The starting design was an antibody Fv whose heavy-chain loops sat against a short loop and the adjoining helix of a carrier domain-containing protein from Actinomycetes.

Target sequence: MTDVGVPGRGELARIIREAVSDVLGTDPEEIEETTDLRAEFRIDSLELMDIGARLETALRVALPVSDLTEAVTVGEAIDLVLSRLERPA

Starting design: VH: EVQLLESGGGLVQPGGSLRLSCAASGFTFSSYFMAWVRQAPGKGLEWVSRIDPLTLWTHYADSVKGRFTISRDNSKNTLYLQMNSLRAEDTAVYYCAGERKDLVIYGGGSGYFVIEHWGQGTLVTVSS VL: DIQMTQSPSSLSASVGDRVTITCRASQSIGERLAWYQQKPGKAPKLLIYKASTLYTGVPSRFSGSGSGTEFSLTISGLQPDDFATYYCQQDLRVPKTFGQGTKVEIK

Predicted structure:
Amino acid sequence: MTDVGVPGRGELARIIREAVSDVLGTDPEEIEETTDLRAEFRIDSLELMDIGARLETALRVALPVSDLTEAVTVGEAIDLVLSRLERPA
Amino acid sequence: EVQLLESGGGLVQPGGSLRLSCAASGFTFSSYFMAWVRQAPGKGLEWVSRIDPLTLWTHYADSVKGRFTISRDNSKNTLYLQMNSLRAEDTAVYYCAGERKDLVIYGGGSGYFVIEHWGQGTLVTVSS
Amino acid sequence: DIQMTQSPSSLSASVGDRVTITCRASQSIGERLAWYQQKPGKAPKLLIYKASTLYTGVPSRFSGSGSGTEFSLTISGLQPDDFATYYCQQDLRVPKTFGQGTKVEIK
Repeated sequence: MTDVGVPGRGELARIIREAVSDVLGTDPEEIEETTDLRAEFRIDSLELMDIGARLETALRVALPVSDLTEAVTVGEAIDLVLSRLERPA
Repeated sequence: EVQLLESGGGLVQPGGSLRLSCAASGFTFSSYFMAWVRQAPGKGLEWVSRIDPLTLWTHYADSVKGRFTISRDNSKNTLYLQMNSLRAEDTAVYYCAGERKDLVIYGGGSGYFVIEHWGQGTLVTVSS
Repeated sequence: DIQMTQSPSSLSASVGDRVTITCRASQSIGERLAWYQQKPGKAPKLLIYKASTLYTGVPSRFSGSGSGTEFSLTISGLQPDDFATYYCQQDLRVPKTFGQGTKVEIK
């Protein structure tokens, strides 16, 4: 089994929504690209670290908390992760 | 030994300001969520504010939002509460609190917050 | 915000009694509930977290149970040291609201 493929944006969005919903206890379908997790769910740094760790494991990508806090919306987080997968370094 | 030592309480008139400090020792201050919890005389506990150790994001109870500002200085192991536009209902003992998230690695969910460390409190009295 | 409602607000009991205090959350909080003990003039102390896990050093006569919206704290074989006020607190989301407290008094 190789991990050389980059998921499409749709599949990545699903993966991210599932990680967020698992940590926050919400339905993935309630998470939209416009969702601001800090404003709407009062997310804390440890929840961000947990989401990041789940994504790092699933996607084999580095996602420090400082990078994740720069994304205000879920859509921005999807774009950030996709950028890291397509153009590492 | 863990210590949280609050200071800065006192008597102040309505509309006035006061700044509380909490000196911490005996634990890794920079890894704890720090909070203020207050208790009006003869009443129950009321959560006031919390500051995240990593992002420095702050949260406030609605009763104090816009008037109180929580901050921390990790280099001095000190938590602060700036209280402006004070009202009679702000009269309370203010406790400095250290919260730890006890992480449990199972499928779904994250750890559990606990207030593990409490100061002995400092009294703020808002009266004419 | 999540409201936490305790009952009773006070109770009288004798040494050796079994007492139960309840706490209800306005929405499901899973097992994200803690119990604190406070004696007059003192800061609160943590007793139980994750609804039923005893904090280090807490006597085994204390037990917690529940999940979702309904929780209880039970003291089996009440001791003189247990006369205090007990608070529940949800730890799901800020503001980390407390119940209004239950005072346990000597009969």

Residues are numbered sequentially along each chain. Heavy-chain Asp52 hydrogen-bonded to target Ser45, heavy-chain Phe33 and Lys101 met target Asp44 and Leu46, and heavy-chain Trp57 lay across target Arg38, Ile43, Leu48 and Thr69. Light-chain Val94 reached target Arg42.

Every judgment of binding here comes from a computed assessment of predicted structures, and nothing was measured. Each trial altered the template, meaning the best design up to that point.

## Trial 1

Heavy-chain F33D, L54H and W57L gave a far poorer predicted binder. The variant could not be placed reliably on the target, so its contacts are unknown. Plausibly, aspartate at position 33 repelled target Asp44, while leucine at position 57 covered less surface than tryptophan had.

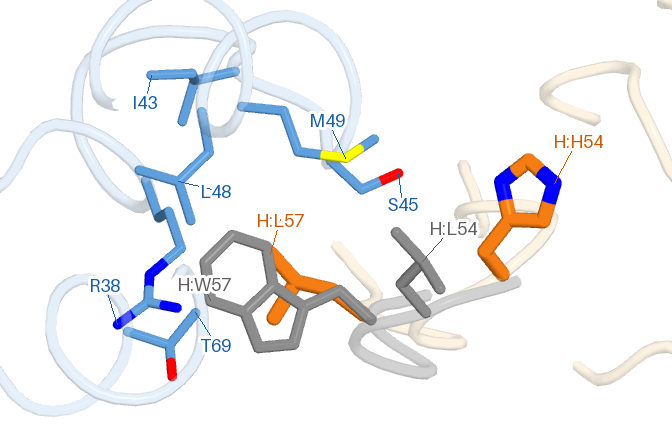
Heavy-chain W57L and L54H near target Arg38, Ser45, Leu48 and Thr69, with old side chains in gray, new ones in orange and target residues in blue. Each close-up shows one of several predicted models, with close polar atoms joined by dashes; the description keeps to bonds found in a majority of the models.

## Trial 2

With heavy-chain F113N and light-chain K96T, the design ranked higher and became the template. The pose shifted: Asn113 only grazed target Asp44, against which phenylalanine had rested, while Thr96 met target Arg42 and heavy-chain Arg50 formed a salt bridge with target Asp44. Removing a bulky ring and a positive charge may have made the site more accommodating to the target arginine.

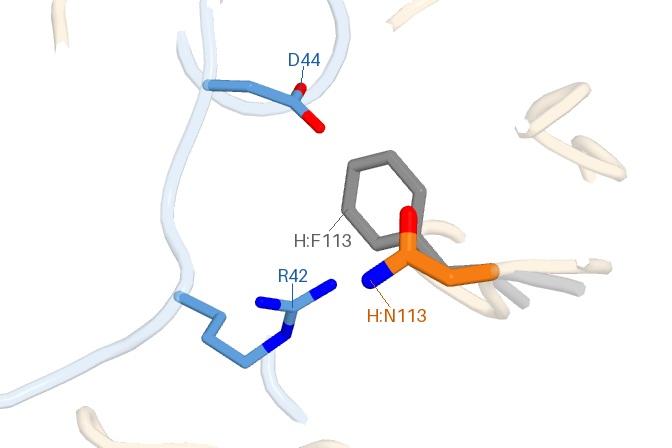
Heavy-chain F113N beside target Arg42 and Asp44, with the old binder laid onto the new pose.

## Trial 3

The predicted effect of heavy-chain G108K with light-chain R32W and V94Y was negative. Arg32 had paired with target Glu47 and hydrogen-bonded to the backbone of target Leu24, whereas tryptophan found no lasting partner. Tyr94 still touched target Arg42 but lacked valine's backbone hydrogen bond to target Glu40. The added bulk apparently could not replace these polar interactions.

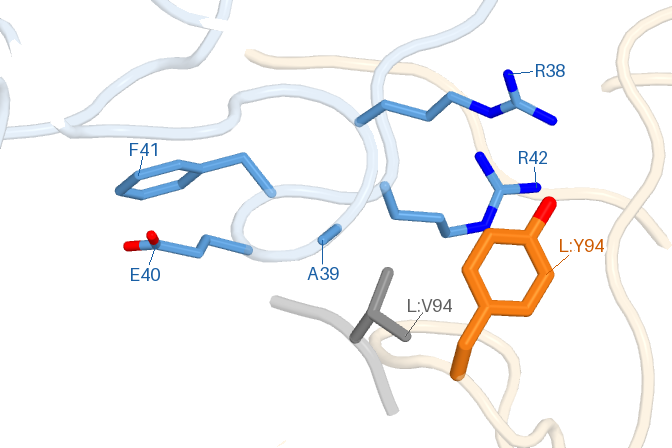
Light-chain V94Y near target Glu40, Phe41 and Arg42.

## Trial 4

Heavy-chain P53F, L103V and S110L brought a predicted gain and were carried forward. Phe53 reached target Leu46 as Val103 withdrew from it, and heavy-chain Tyr106 settled against target Leu46 and Met49. Leu110 rested on target Glu47 and Asp50, whereas serine had only brushed target Val23. Better burial of the helix's nonpolar side chains is a reasonable explanation, although no substitution was isolated.

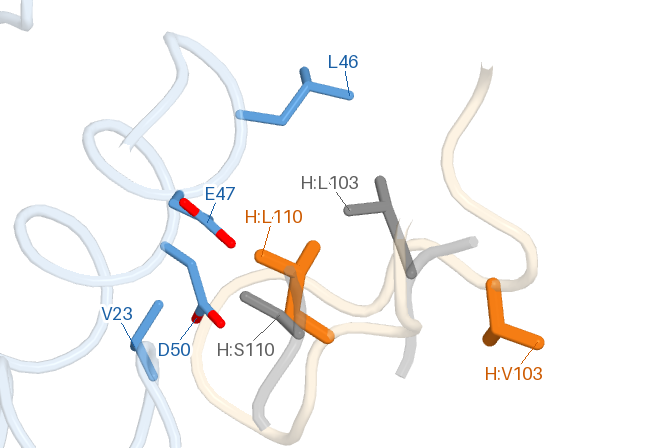
Heavy-chain S110L and L103V with target Val23, Leu46, Glu47 and Asp50.

## Trial 5

Heavy-chain F33L with light-chain D91G and R93H was predicted to destabilize the complex. Gly91 gave up the salt bridge to target Arg42, and His93 exchanged salt bridges with target Glu30 and Glu40 for a hydrogen bond to the latter's backbone. Leu33 no longer reached target Leu46. Lost charge pairing and thinner packing could both have contributed.

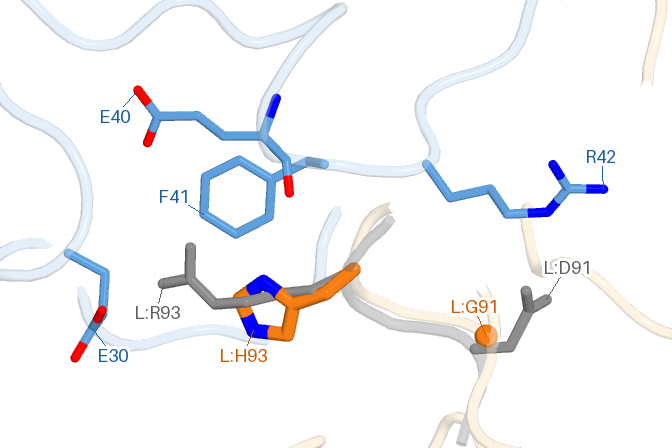
Light-chain R93H and D91G near target Glu30, Glu40, Phe41 and Arg42.

## Trial 6

The variant carrying heavy-chain W57S and Y106V ranked lower. Trp57 had covered target Arg38, Leu48 and Thr69, and Tyr106 had covered target Leu46 and Met49. Neither replacement kept a consistent contact, which suggests that the smaller side chains could not span the distance the aromatic rings had bridged.

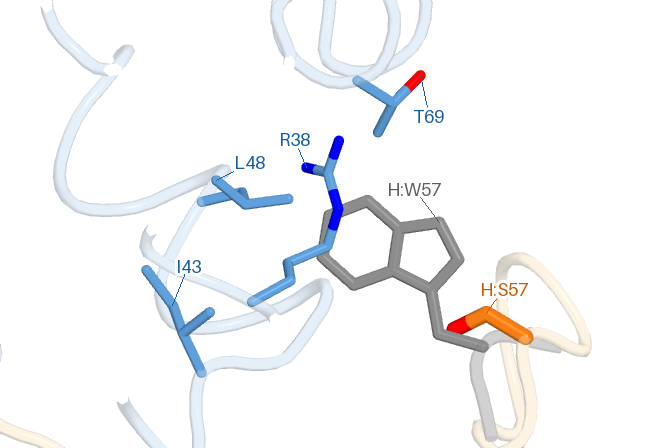
Heavy-chain W57S with target Arg38, Ile43, Leu48 and Thr69.

## Trial 7

Light-chain D91E and L92K caused a large predicted loss. Asp91 had formed a salt bridge with target Arg42, while Leu92 had bonded to that residue's backbone and nestled against target Leu24 and Phe41. All of this disappeared. Glutamate preserves charge but changes reach, and lysine suits a nonpolar patch poorly, so either could have dislodged the loop.

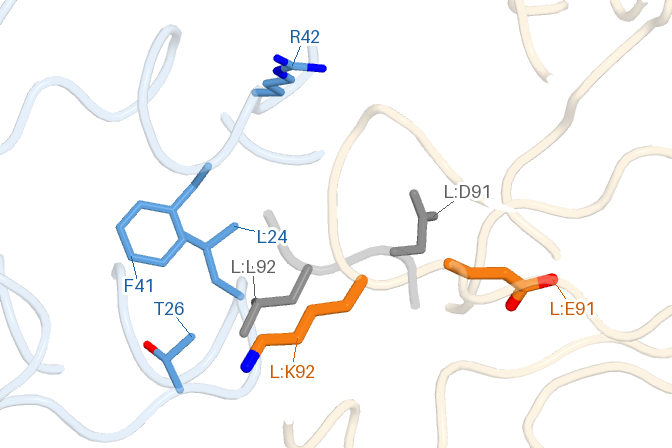
Light-chain L92K and D91E near target Leu24, Thr26, Phe41 and Arg42.

## Trial 8

Combining heavy-chain T55M and L110T with light-chain R32E had a strongly negative predicted effect. Met55 extended to target Val65 and Thr69, and Thr110 hydrogen-bonded to target Asp50. Glu32, however, lost arginine's salt bridge to target Glu47 and its bonds to the target backbone at Val23 and Leu24. Charge reversal beside an acidic surface seems the likeliest cause, though it was not tested alone.

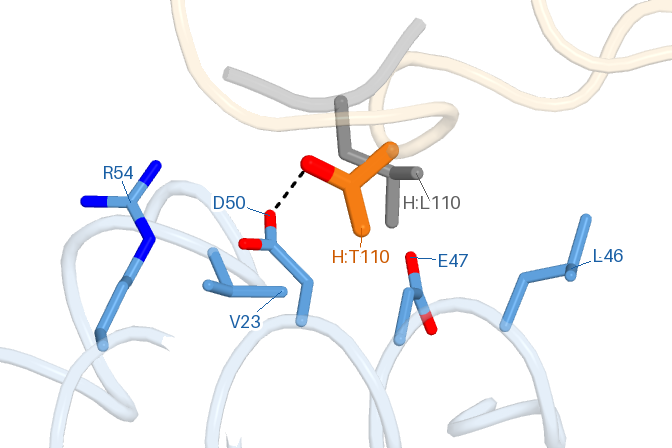
Heavy-chain L110T with target Val23, Leu46, Glu47 and Asp50.

## Trial 9

Heavy-chain T55I and V103R with light-chain I29V produced a better predicted binder, which became the template. Ile55 lay against target Ser45 as threonine had, and the other substituted positions stayed clear of the target. Elsewhere, heavy-chain Trp57 gained contact with target Asp44 while heavy-chain Arg50 lost its salt bridge there. The contacts do not clearly explain the gain.

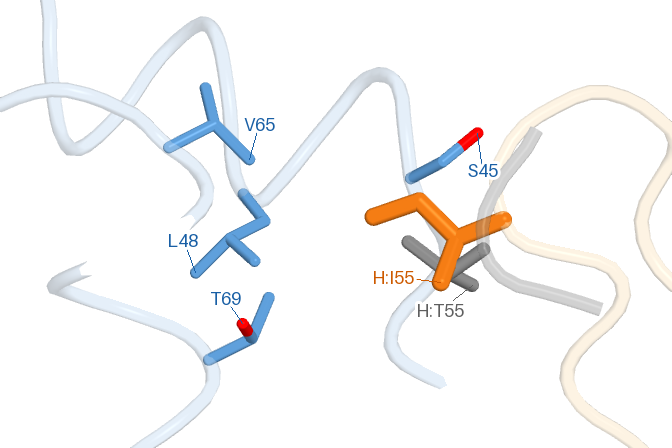
Heavy-chain T55I near target Ser45, Leu48, Val65 and Thr69.

## Trial 10

After heavy-chain G108L and light-chain R93Q, the design ranked far lower. Leu108 added contact with target Met49, and Gln93 remained against target Phe41, but the salt bridges to target Glu30 and Glu40 were gone. Together with trial 5, this suggests that positive charge at light-chain position 93 mattered.

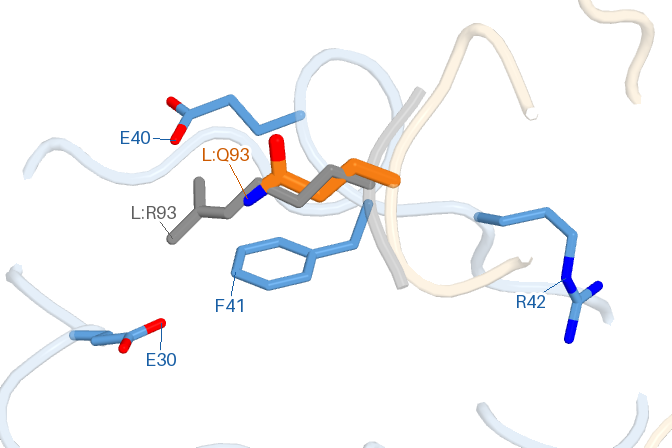
Light-chain R93Q beside target Glu30, Glu40 and Phe41.

## Trial 11

Heavy-chain D52F, L110F and N113R were predicted to destabilize the complex severely. No dependable arrangement emerged, leaving only the old contacts as a guide. Phe52 could not reproduce aspartate's side-chain hydrogen bonds to target Ser45, Arg113 may have repelled target Arg42, and Phe110 may have crowded the target helix.

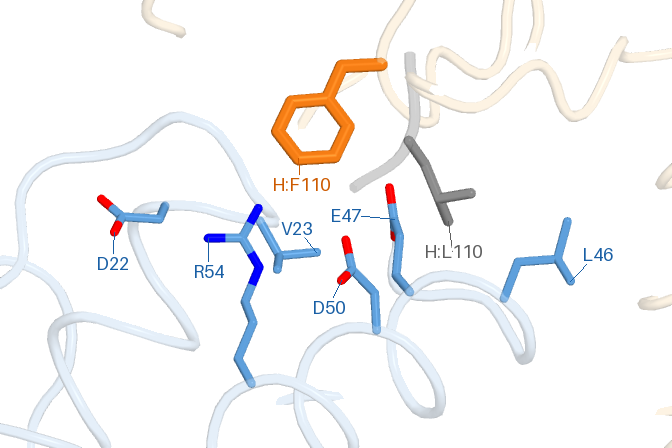
Heavy-chain L110F near target Leu46, Glu47 and Asp50, with the variant laid onto the template's pose.

## Trial 12

A large predicted loss followed heavy-chain D52H, L110M and Y112T. The binder's placement was again uncertain. In the template, Leu110 had rested on the target helix and Tyr112 had made no regular contact. Like trial 11, this variant removed the aspartate that held target Ser45, a plausible common cause, although both also changed position 110.

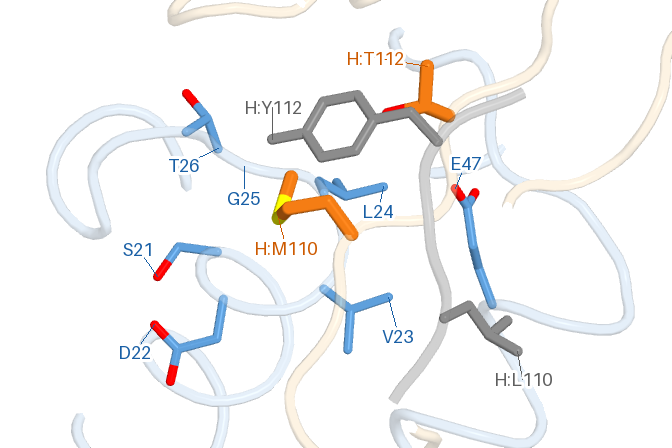
Heavy-chain L110M and Y112T near target Val23, Leu24 and Glu47, with the variant laid onto the template's pose.

## Trial 13

Heavy-chain K101R and I115R were predicted to stabilize the complex, and both entered the template. Arg101 kept lysine's salt bridges to target Asp44 and Glu47 and added packing against the latter. Position 115 remained out of contact. Arginine's broad charged group may have fitted the acidic pair better, and the extra charge at position 115 may have attracted the acidic target from a distance.

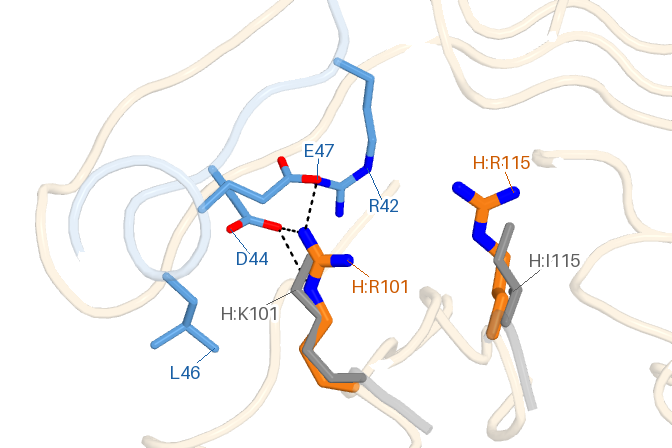
Heavy-chain K101R and I115R with target Arg42, Asp44, Leu46 and Glu47.

## Trial 14

Heavy-chain L110S with light-chain E31K left the ranking essentially unchanged, so the template was retained. Ser110 lost leucine's contact with target Leu46 but hydrogen-bonded to target Asp50, while neither residue at position 31 engaged the target. Polar bonding may have compensated for the reduced packing.

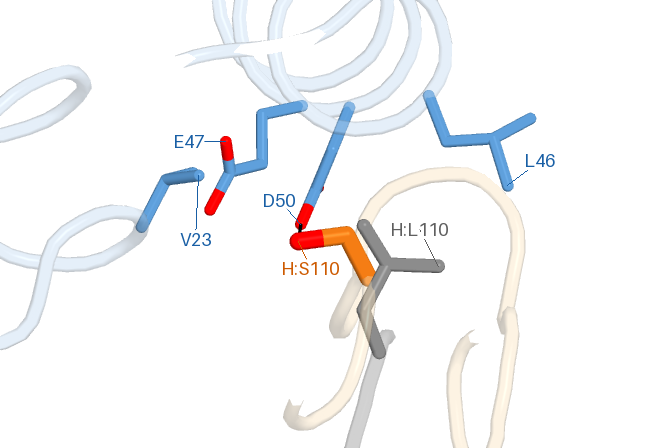
Heavy-chain L110S beside target Leu46, Glu47 and Asp50.

## Trial 15

The predicted effect of heavy-chain Y32S with light-chain E31K was about neutral, and neither was kept. These positions made no persistent contact with the target before or after substitution, which probably explains their tolerance.

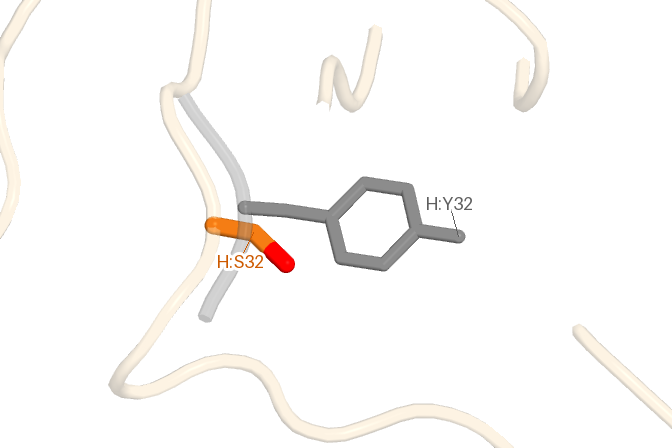
Heavy-chain Y32S, with no target residue close enough to be drawn.

## Trial 16

Heavy-chain L54Y and N113Y made a poorer predicted binder. Tyr54 added contact with target Met49, and Tyr113 hydrogen-bonded to target Arg42 and Asp44, where asparagine had bonded only to Arg42. These additions do not explain the loss. Light-chain Asp91 did lose its packing against target Arg42, so a ring at position 113 may have disturbed that site.

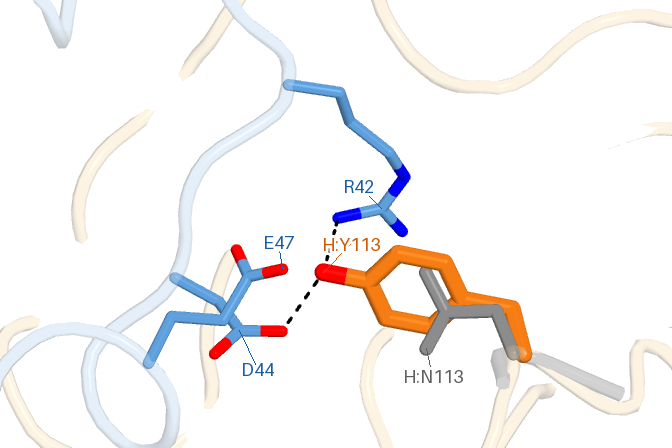
Heavy-chain N113Y near target Arg42, Asp44 and Glu47.

## Trial 17

Heavy-chain L54G, I55V and L110V resulted in a predicted loss. Gly54 left target Ser45, Val55 only skimmed it and lost target Val65, and Val110 fell short of target Leu46. Heavy-chain Glu99 and Asn113 also released target Arg42. Shortening these side chains together probably loosened the fit.

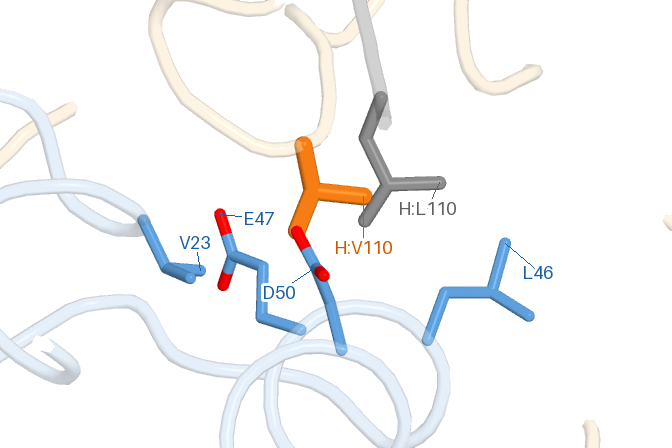
Heavy-chain L110V with target Val23, Leu46, Glu47 and Asp50.

## Trial 18

The combination of heavy-chain L110S and N113Y with light-chain T96P ranked lower. Ser110 touched target Val23 instead of the helix around Glu47, Tyr113 hydrogen-bonded to target Glu47 instead of Arg42, and Pro96 lost contact with target Arg42. Because L110S had been tolerated in trial 14, disruption around the target arginine is the more likely cause.

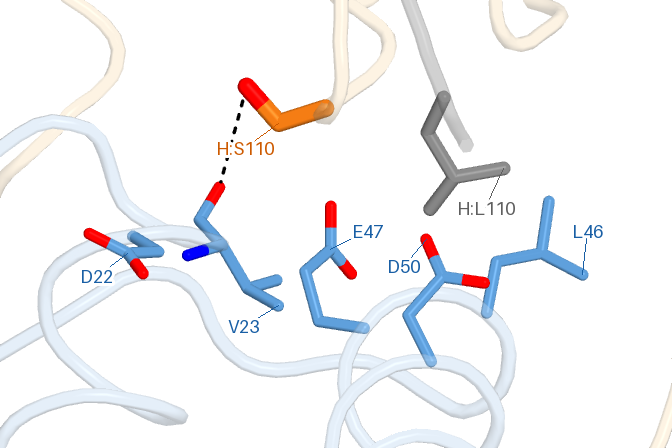
Heavy-chain L110S near target Val23, Leu46, Glu47 and Asp50.

## The resulting design

The template from trial 13 was the best overall and a far better predicted binder than the starting design. It carried heavy-chain P53F, T55I, K101R, L103R, S110L, F113N and I115R, with light-chain I29V and K96T.

Final design: VH: EVQLLESGGGLVQPGGSLRLSCAASGFTFSSYFMAWVRQAPGKGLEWVSRIDFLILWTHYADSVKGRFTISRDNSKNTLYLQMNSLRAEDTAVYYCAGERRDRVIYGGGLGYNVREHWGQGTLVTVSS VL: DIQMTQSPSSLSASVGDRVTITCRASQSVGERLAWYQQKPGKAPKLLIYKASTLYTGVPSRFSGSGSGTEFSLTISGLQPDDFATYYCQQDLRVPTTFGQGTKVEIK

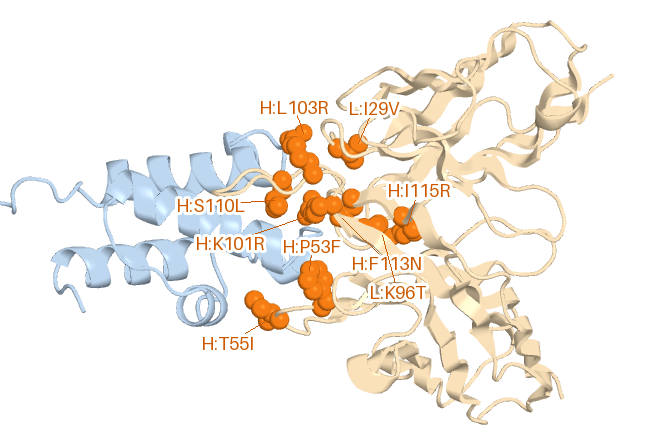
The whole final complex, with the target in pale blue, the binder in pale orange and side chains that differ from the start as orange spheres.

Because substitutions were always made in groups, the preferences of individual positions are inferences. The predictions favor positive side chains opposite the target's acids: arginine at heavy-chain 101 for target Asp44 and Glu47, at light-chain 32 for target Glu47, and at light-chain 93 for target Glu30 and Glu40. Around target Arg42 they favor acidic or compact polar partners, namely heavy-chain Glu99 and Asn113 and light-chain Asp91 and Thr96. Nonpolar light-chain Leu92 and Val94 suit target Phe41 while their backbones bond to the target's.

Along the adjoining target helix, the favored arrangement has heavy-chain Asp52 hydrogen-bonding to target Ser45, flanked by aliphatic heavy-chain Leu54 and Ile55. Aromatic rings at heavy-chain 33, 53 and 57 cover target Leu46 and Leu48, and heavy-chain 110 accepts either leucine or serine.

The predictions argue against removing or reversing the paired light-chain charges, putting a charge at light-chain 92, replacing heavy-chain Asp52, shrinking the aromatic cover, or placing a bulky residue at heavy-chain 113. Extra contacts elsewhere did not make up for such changes.